Engineer: Let's start with the two sequences. The target is a DUF2917 domain-containing protein from Roseateles, possibly one domain of a longer chain: MDSTITRTEITALPGSQRQQLELPASAASQLLKLRPGQRLLVQVSQGCLWLTRDGHLDDIFLPRGAQLQLQQAGNYRLGAFGPADAAVITSAL
The binder is a nanobody, and the starting design reads: QVQLQESGGGLVQAGGSLRLSCAASGSDLSSFMATWYRQAPGKQREWVATMAKDSTGRYASSVEGRFTLSRDNAKNTVYLQMNSLKPEDTAVYYCNLTTYSGEYWGQGTQVTVSS

A model of the two together, with the target as the first chain:
């Protein structure tokens, strides 16, 4: 029911196939929620990714072709860094 | 405008080491993301290593433990230390700098690792 914040929210689900996320340079970050026990591979297919986890100070930047495994539960914010649109592929592990 | 100059490539025997440099002019490295890519003949360009302003390096699995990024902000230069080189590391290495508003590439430097 309840209305959410205006940002797009994506939840990593167990058993999910790959998802492609488009991250326009002009748009707000997208929210990705990782539940306890879930692991997710994030692969940057276009542009550069900016990624942060709520409650932590460090931002992560990944260029096209880079990947990162997310293993800690939490809310992650993903956006484009730089002038180009970004895209990522997320895969359940 | 930003200009990049890579250097430090060359011919080296397997097991050897090289240090690549990417020197930037026209902008401050501390405000952007420096990335090394490489391209071997007949292959697509692949990501090797990235350092953002927080100086934390991230590496492709094929080079992790052998390659190390470092930065000298006074010289506006990022370094890629390549140890335990293997013939499969043979490629043209490219430096890429990405800022909020721009993306810049060097011309590349050849690394050749003989067996």
């Amino acid at each position: 029911m309840d209305s959410t914040i205006t940002r797009t929210e994506i939840t990593a689900l167990p058993g999910s196939q790959r998802q492609q996320l488009e991250l326009p340079a002009s748009a707000a970050s997208q929210l990705l929620k990782l539940r306890p026990g879930q692991r997710l591979l994030v692969q940057v297919s276009q542009g550069c990714l900016w990624l942060t986890r709520d409650g932590h100070l460090d931002d992560i930047f990944l260029p096209r072709g880079a990947q990162l495994q997310l293993q800690q539960a939490g809310n992650y914010r993903l956006g484009a860094f730089g002038p180009a649109d970004a895209a990522v592929i997320t895969s359940a592990l | 405008q930003v200009q990049l100059q890579e250097s430090g490539g060359g011919l080296v025997q397997a097991g050897g080491s090289l240090r690549l440099s990417c020197a930037a002019s026209g902008s401050d490295l501390s405000s952007f993301m420096a990335t090394w890519y490489r391209q071997a003949p007949g292959k697509q360009r692949e990501w090797v290593a990235t350092m953002a302003k927080d100086s934390t390096g991230r590496y492709a699995s094929s080079v992790e433990g052998r390659f190390t990024l470092s930065r000298d902000n006074a010289k506006n230069t990022v370094y890629l230390q390549m140890n335990s080189l293997k013939p499969e590391d043979t490629a043209v290495y490219y430096c890429n700098l990405t800022t909020y508003s721009g993306e810049y590439w060097g011309q590349g430097t050849q690394v050749t690792v003989s067996s």
Where does it sit, and what holds it there?

Analyst: It covers a mostly nonpolar patch. The target's strands contribute Trp50, Ile60, Phe61, Leu62, Gly65, Ala66 and Gln67, and its loops add Cys48, Asp59, Pro63, Arg64, Phe81, Gly82 and Pro83. On the binder, Met33 in CDR1 is the hub, packing against the target's Cys48, Phe61, Leu62, Pro63 and Phe81. Thr35 (CDR1) and Thr50 (CDR2) lie on Pro63, Ala52 (CDR2) on Phe61, Arg58 (CDR2) on Ile60, and Thr98 (CDR3) on Cys48 and Phe81. From the framework, Trp47 covers Pro63, Gly65 and Ala66, while the Tyr37 side chain hydrogen-bonds to the backbone of Arg64.

Engineer: How are the effects judged?

Analyst: All of it is computed: a structure prediction model builds each complex, and an effect is the difference between its interface scores for two designs. Nothing here is measured, so real binding remains unknown. Each round is compared with the parent, the best design so far.

Engineer: The first round pairs R58F in CDR2 with G102A in CDR3. What happens?

Analyst: R58F with G102A is predicted to weaken binding, so the parent stays. Arg58 packs on the target's Ile60, and Gly102 only grazes Pro83. For the variant, the model settles on no reliable placement, so its new contacts can't be read. One possible reason is that a rigid aromatic ring replaces a long, flexible chain at 58, but the pair isn't separated.

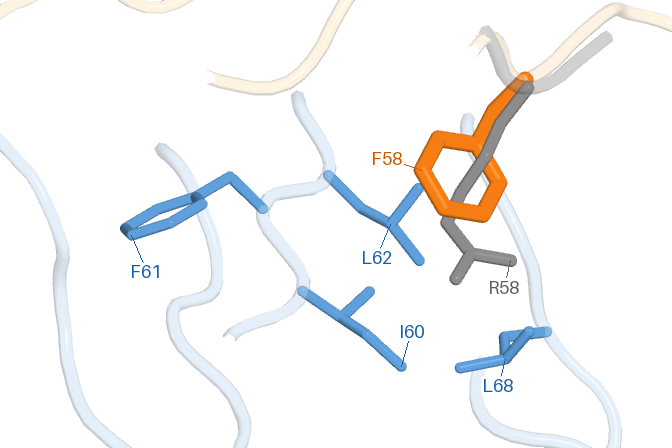
Close-up of R58F, with the old side chain gray, the new one orange and the target's Ile60, Phe61, Leu62 and Leu68 blue. These views use one predicted model apiece and draw its polar contacts as dashes; the text follows the consensus of the predictions, so the two can differ.

Engineer: Next come T35W in CDR1 and A52F in CDR2, together.

Analyst: The T35W and A52F variant scores below the parent and is dropped. Thr35 rests on the target's Pro63 and Ala52 on Phe61, both through small side chains. Once again the variant has no dependable pose. Two large aromatic groups probably need more room than these positions offer.

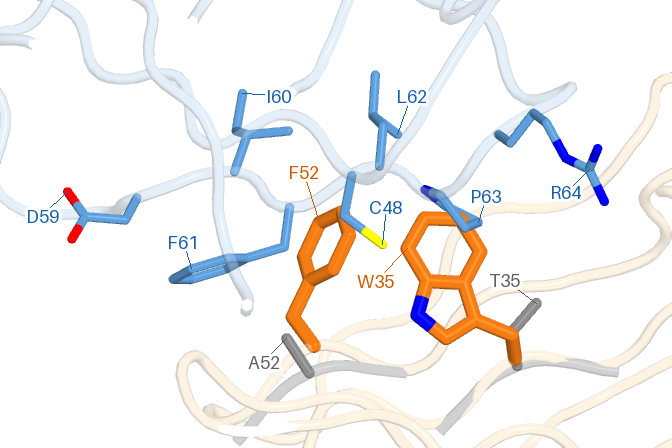
Close-up of T35W and A52F, the variant laid onto the earlier design's pose, with the target's Phe61, Leu62 and Pro63 among the residues drawn.

Engineer: And T35I with T50M?

Analyst: Predicted affinity decreases with T35I and T50M, and neither is kept. Both threonines pack on the target's Pro63 in the parent; the variant's own contacts are too uncertain to use. Bulk may be the problem, since both replacements are larger than threonine, though either one could be responsible.

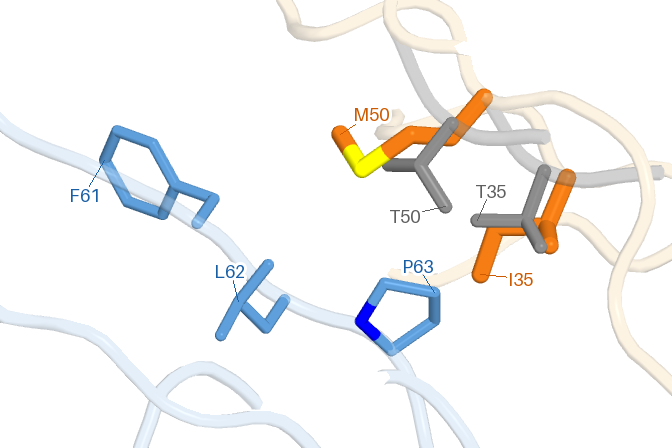
Close-up of T50M and T35I beside the target's Phe61, Leu62 and Pro63.

Engineer: Now CDR3, with T98I, Y100H and S101R in one round.

Analyst: T98I, Y100H and S101R together make a poorer predicted binder, so the parent is unchanged. Thr98 packs on the target's Cys48 and Phe81, Tyr100 lightly touches Phe81, Gly82 and Pro83, and Ser101 brushes Pro83. The model can't place the altered loop with confidence. Arginine's positive charge may suit this largely nonpolar edge badly, but three changes at once hide the cause.

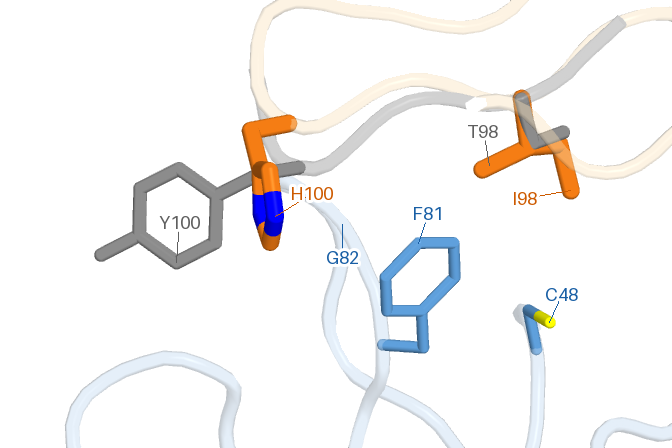
Close-up of T98I and Y100H near the target's Cys48, Phe81 and Gly82.

Engineer: What about T50S, T98P and Y100G?

Analyst: This combination, T50S with T98P and Y100G, is predicted to be deleterious and goes no further. In the parent, Thr50 covers the target's Pro63, Thr98 sits on Cys48 and Phe81, and Tyr100 has only light contacts. Serine and glycine both remove side-chain surface, which plausibly costs packing, but no trustworthy pose exists to confirm that.

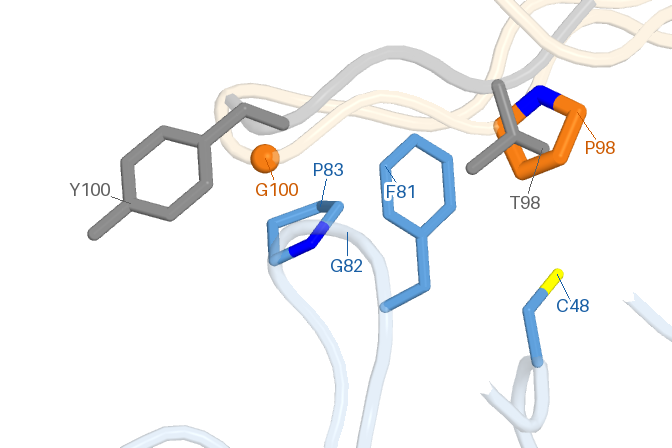
Close-up of T98P and Y100G, the variant laid onto the earlier design's pose, with the target's Cys48, Phe81, Gly82 and Pro83.

Engineer: Then R58Y, T98P and Y100F.

Analyst: R58Y, T98P and Y100F score below the parent, which is retained. The parent's contacts at stake are Arg58 on the target's Ile60, Thr98 on Cys48 and Phe81, and Tyr100's faint touches around Phe81. What replaces them is unclear. Proline at 98 stiffens the backbone and may disturb the loop; it is present in both this round and the previous one, but never alone.

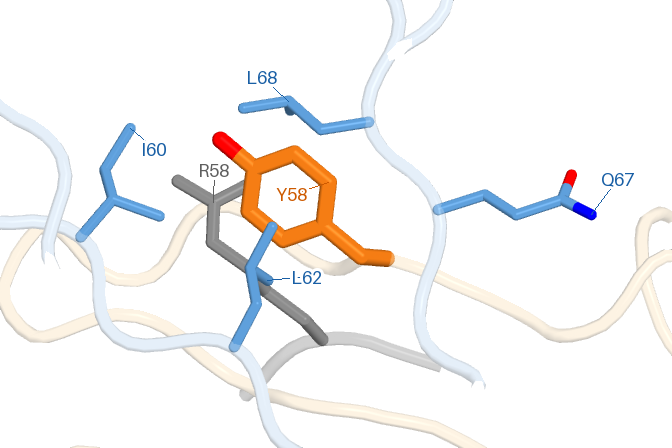
Close-up of R58Y with the target's Ile60, Leu62, Gln67 and Leu68.

Engineer: T50R with Y100W?

Analyst: T50R plus Y100W is predicted to weaken binding, and the parent stands. Thr50 is a small residue against the target's Pro63, and Tyr100 merely skims Phe81, Gly82 and Pro83. The variant's interface isn't resolved reliably. Arginine would bring a charge to a nonpolar proline contact, a likely penalty, while the part played by tryptophan stays open.

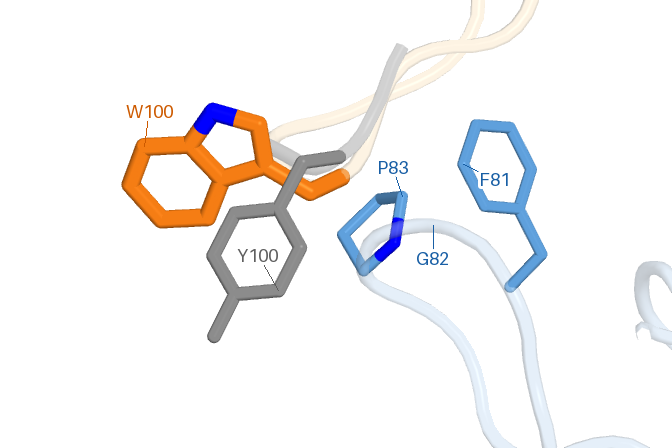
Close-up of Y100W, the variant laid onto the earlier design's pose, with the target's Phe81, Gly82 and Pro83.

Engineer: Y100Q and S101E, both in CDR3?

Analyst: Y100Q with S101E is predicted to strengthen binding, so both are carried into the new parent. Where Tyr100 only skimmed the target's Phe81, Gly82 and Pro83, Gln100 now packs properly on Phe81. Residue 101 still just brushes Pro83. The better packing points to glutamine, a flexible, non-aromatic side chain, but glutamate's share can't be excluded.

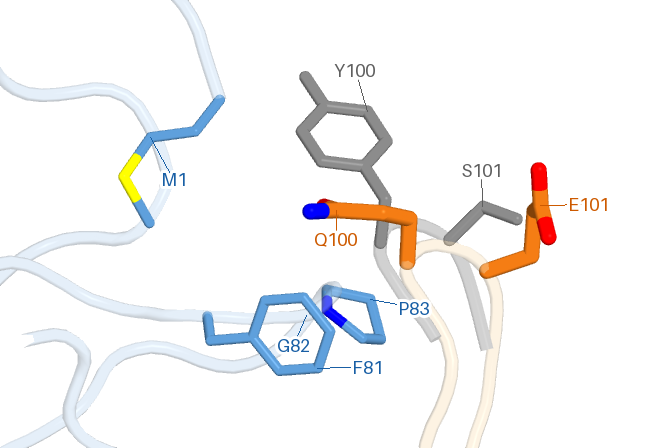
Close-up of Y100Q and S101E by the target's Met1, Phe81, Gly82 and Pro83.

Engineer: On that parent, K53Q, T99S and E103D.

Analyst: K53Q, T99S and E103D are together predicted to be neutral, and the parent is kept. Lys53 in CDR2 has no steady contact, and Gln53 gains only faint ones with the target's Phe61 and Phe81. In CDR3, Ser99 adds a slight touch on Phe81 to those on Gly82 and Pro83, and Asp103 just reaches Pro83. Such weak contacts would be expected to matter little.

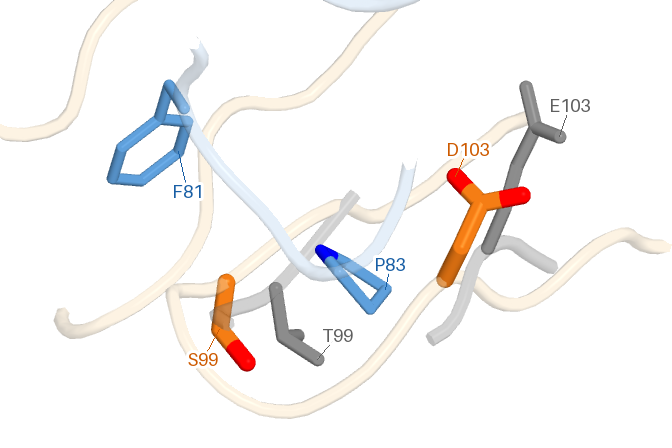
Close-up of T99S and E103D with the target's Phe81 and Pro83.

Engineer: A52L with T99S?

Analyst: A52L and T99S cause a large drop in predicted affinity, and the parent remains. Ala52 packs on the target's Phe61, while Thr99 barely meets Gly82 and Pro83. The new pose is unreliable. As T99S has just appeared in a neutral set, suspicion falls on A52L, perhaps because leucine is too bulky for this setting.

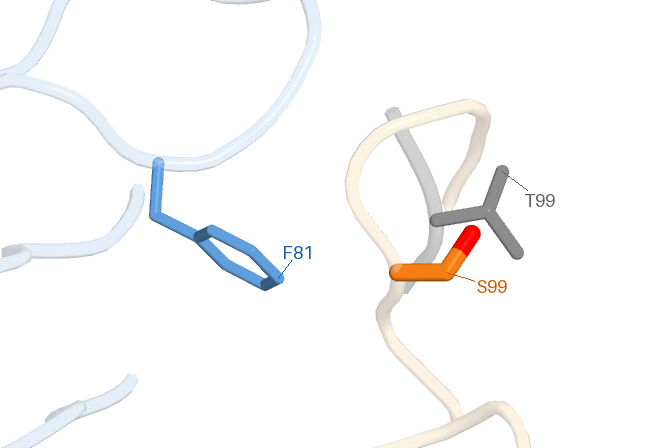
Close-up of T99S and the target's Phe81.

Engineer: Four together: T35M, A52M, T98K and E101K.

Analyst: T35M, A52M, T98K and E101K make a far poorer predicted binder, and none is adopted. They replace Thr35 on the target's Pro63, Ala52 on Phe61, Thr98 on Cys48 and Phe81, and Glu101 near Pro83. No pose is firm enough to show what follows. The two lysines add positive charge to a mainly nonpolar region, a plausible cost, but the four effects can't be untangled.

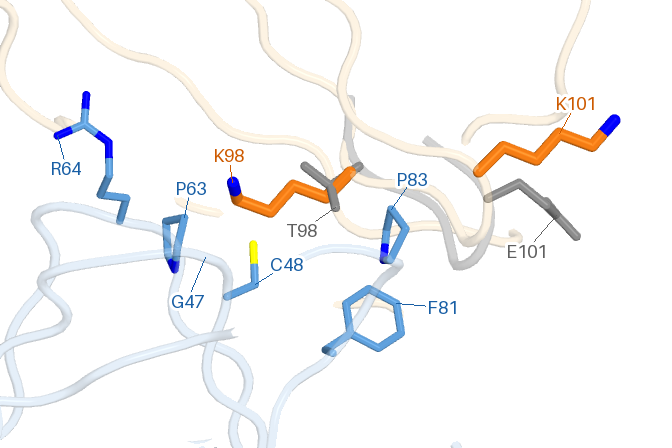
Close-up of T98K and E101K, the variant laid onto the earlier design's pose, with the target's Cys48, Pro63, Phe81 and Pro83 among the residues drawn.

Engineer: A52M with G102S?

Analyst: With A52M and G102S the design scores far below the parent, which is kept. Ala52 lies against the target's Phe61, and Gly102 scarcely reaches Pro83. The variant's placement is uncertain. Methionine is much larger than alanine, so crowding near Phe61 is a reasonable guess for this parent.

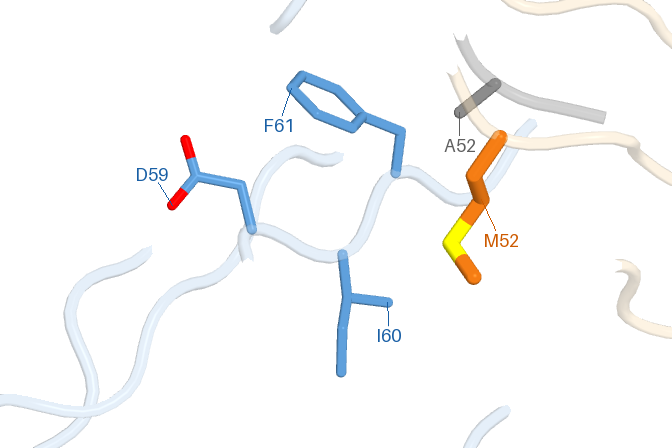
Close-up of A52M next to the target's Asp59, Ile60 and Phe61.

Engineer: M33Q, again with G102S?

Analyst: M33Q plus G102S is predicted to be strongly deleterious, and the parent holds. Met33 is the hub, touching the target's Cys48, Phe61, Leu62, Pro63 and Phe81; the model finds no secure arrangement for its replacement. Glutamine's polar end is probably a poor match for that nonpolar cluster.

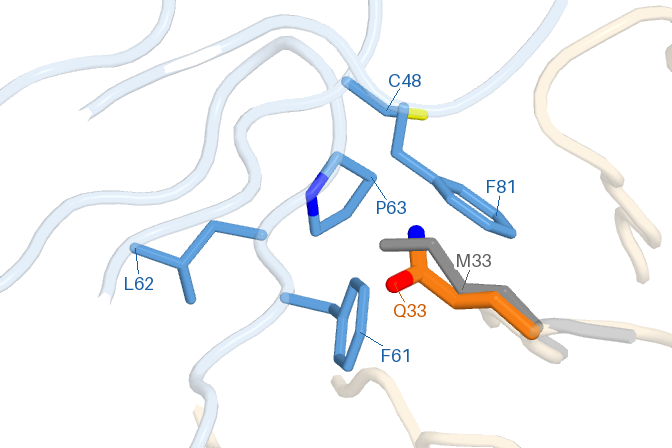
Close-up of M33Q, the variant laid onto the earlier design's pose, with the target's Cys48, Phe61, Leu62, Pro63 and Phe81.

Engineer: M33L, T50V and K53Q?

Analyst: M33L, T50V and K53Q are predicted to be beneficial as a set, and all three enter the new parent. Leu33 keeps the target's Phe61 and Phe81 but gives up Cys48, Leu62 and Pro63. Val50 stays on Pro63, Gln53 has no steady contact, and Thr98 loses Cys48. The contact list therefore doesn't explain the gain. Valine is more nonpolar than threonine, which may suit Pro63.

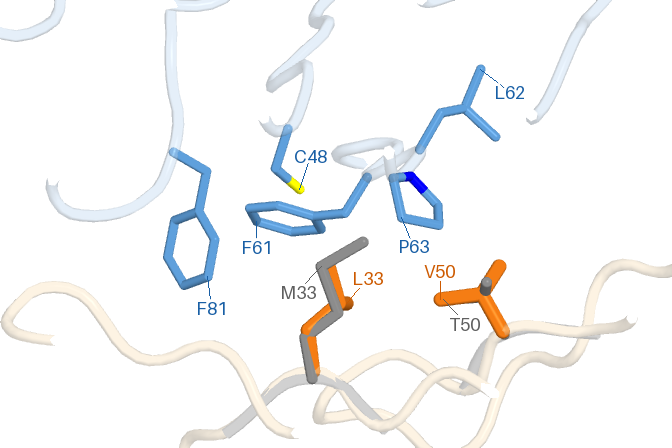
Close-up of M33L and T50V around the target's Cys48, Phe61, Leu62, Pro63 and Phe81.

Engineer: On this parent, A52M with T99S.

Analyst: Here A52M with T99S is a better predicted binder, and both are carried forward. Ala52 had only a light touch on the target's Phe61; Met52 packs on Ile60 and Phe61. Leu33 and Thr98 both pack on Cys48 now, and Gln53 on Phe61, while Ser99 has the same faint contacts as Thr99. Methionine's larger nonpolar surface likely helps. Its two earlier appearances were on a parent with Met33, Thr50 and Lys53, so the surroundings seem to matter.

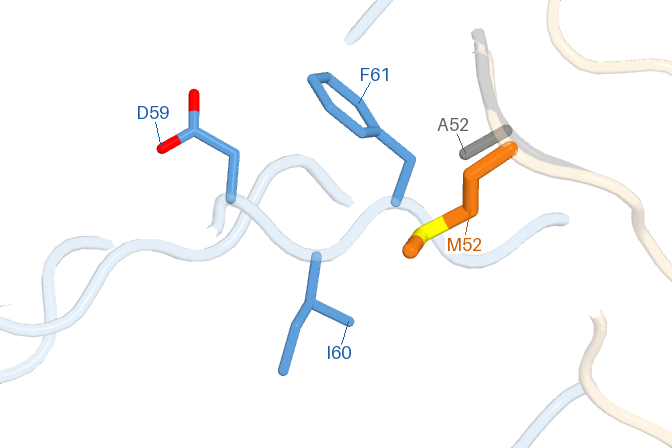
Close-up of A52M with the target's Asp59, Ile60 and Phe61.

Engineer: L33E, T35V, Q53Y and E101R?

Analyst: Predicted affinity falls steeply with L33E, T35V, Q53Y and E101R, so the parent is untouched. Leu33 packs on the target's Cys48, Phe61 and Phe81, Thr35 on Pro63, and Gln53 on Phe61; Glu101 only brushes Pro83. The variant's contacts can't be trusted. A negative charge at 33, amid nonpolar residues, is a likely contributor, though not an isolated one.

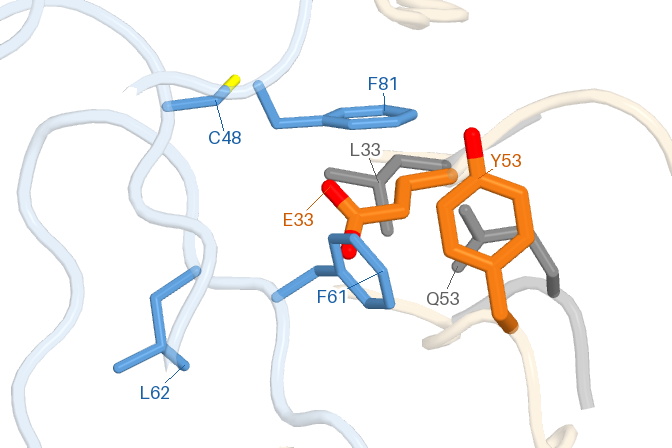
Close-up of L33E and Q53Y, the variant laid onto the earlier design's pose, with the target's Cys48, Phe61, Leu62 and Phe81.

Engineer: D28S, A34T, R58L and T98L?

Analyst: D28S, A34T, R58L and T98L are predicted to strengthen binding, and all four join the parent. Residues 28 and 34, in CDR1, have no steady contact before or after. Leu58 still only grazes the target, at Ile60, Phe61 and Leu62. Leu98 holds Cys48 and Phe81 just as Thr98 did, perhaps with more nonpolar surface. Meanwhile Leu33 loses Cys48 and Trp47 loses Pro63, so the contacts leave the improvement largely unexplained.

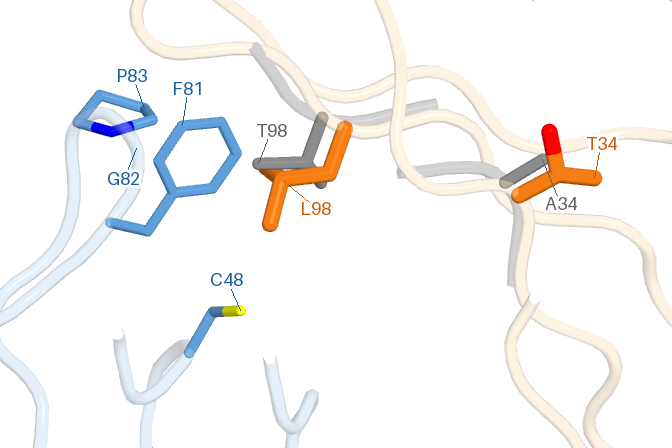
Close-up of T98L and A34T with the target's Cys48, Phe81, Gly82 and Pro83.

Engineer: S55G with G102S?

Analyst: S55G and G102S leave the predicted affinity about where it was, and the parent is retained. Position 55 in CDR2 has no steady contact with either residue, and position 102 barely meets the target's Pro83 both before and after. Little changes at the interface, which fits the result.

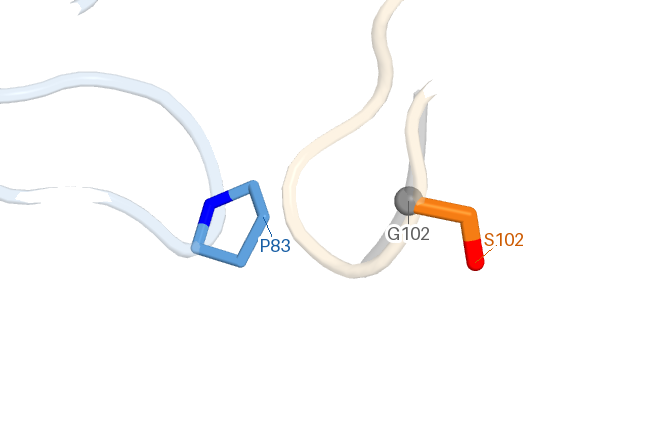
Close-up of G102S near the target's Pro83.

Engineer: And S55G with E103D?

Analyst: S55G plus E103D is predicted to be neutral, so neither is adopted. Neither position has a steady target contact in either design, and aspartate keeps glutamate's negative charge.

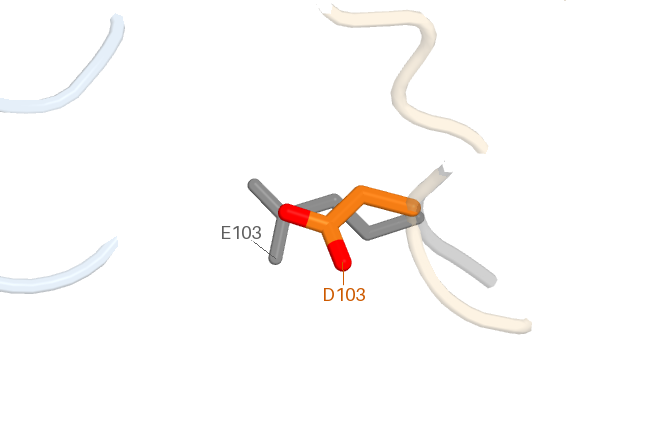
Close-up of E103D, with no target residue close enough to be drawn.

Engineer: Which design is the overall best, then?

Analyst: The parent that came out of the D28S, A34T, R58L and T98L round, which is predicted to bind far better than the start. Its sequence is: QVQLQESGGGLVQAGGSLRLSCAASGSSLSSFLTTWYRQAPGKQREWVAVMMQDSTGLYASSVEGRFTLSRDNAKNTVYLQMNSLKPEDTAVYYCNLLSQEGEYWGQGTQVTVSS

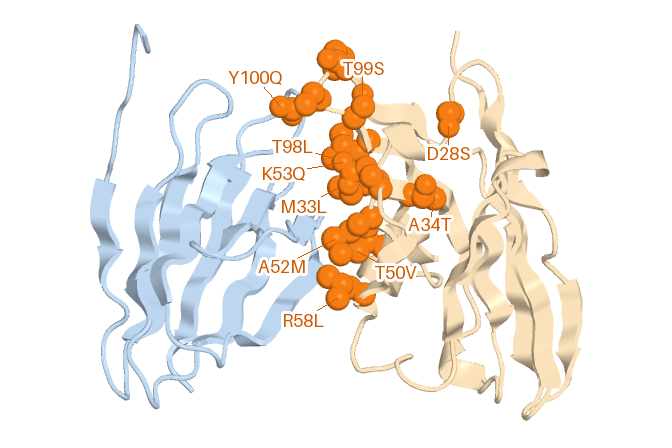
The whole final complex, with the target pale blue, the binder pale orange and the side chains that differ from the start as orange spheres.

Engineer: So what does this target want from a binder?

Analyst: The predictions favor a nonpolar core with a polar residue at its rim. Position 33 wants a nonpolar side chain: leucine packs on the target's Phe61 and Phe81, while both sets with glutamine or glutamate there score far lower. Position 52 favors methionine on Ile60 and Phe61, but only once the 33, 50 and 53 changes are in place. Valine at 50 and the original threonine at 35 sit on Pro63; every set that alters 35 loses. Leucine at 98 covers Cys48 and Phe81, whereas sets with isoleucine, proline or lysine there do worse.

At the rim, Gln100 packs on Phe81 and its side chain hydrogen-bonds to the backbone of Gly82, while Gln53 rests on Phe61. Tyr37 keeps its bond to the Arg64 backbone, and Trp47 covers Gly65 and Ala66.

The predictions advise against polar or charged groups at 33, and against histidine, glycine, phenylalanine or tryptophan at 100. They also caution against positive charge at 50, 98 or 101. Most of these lessons come from combined replacements, so each is a lead to test singly.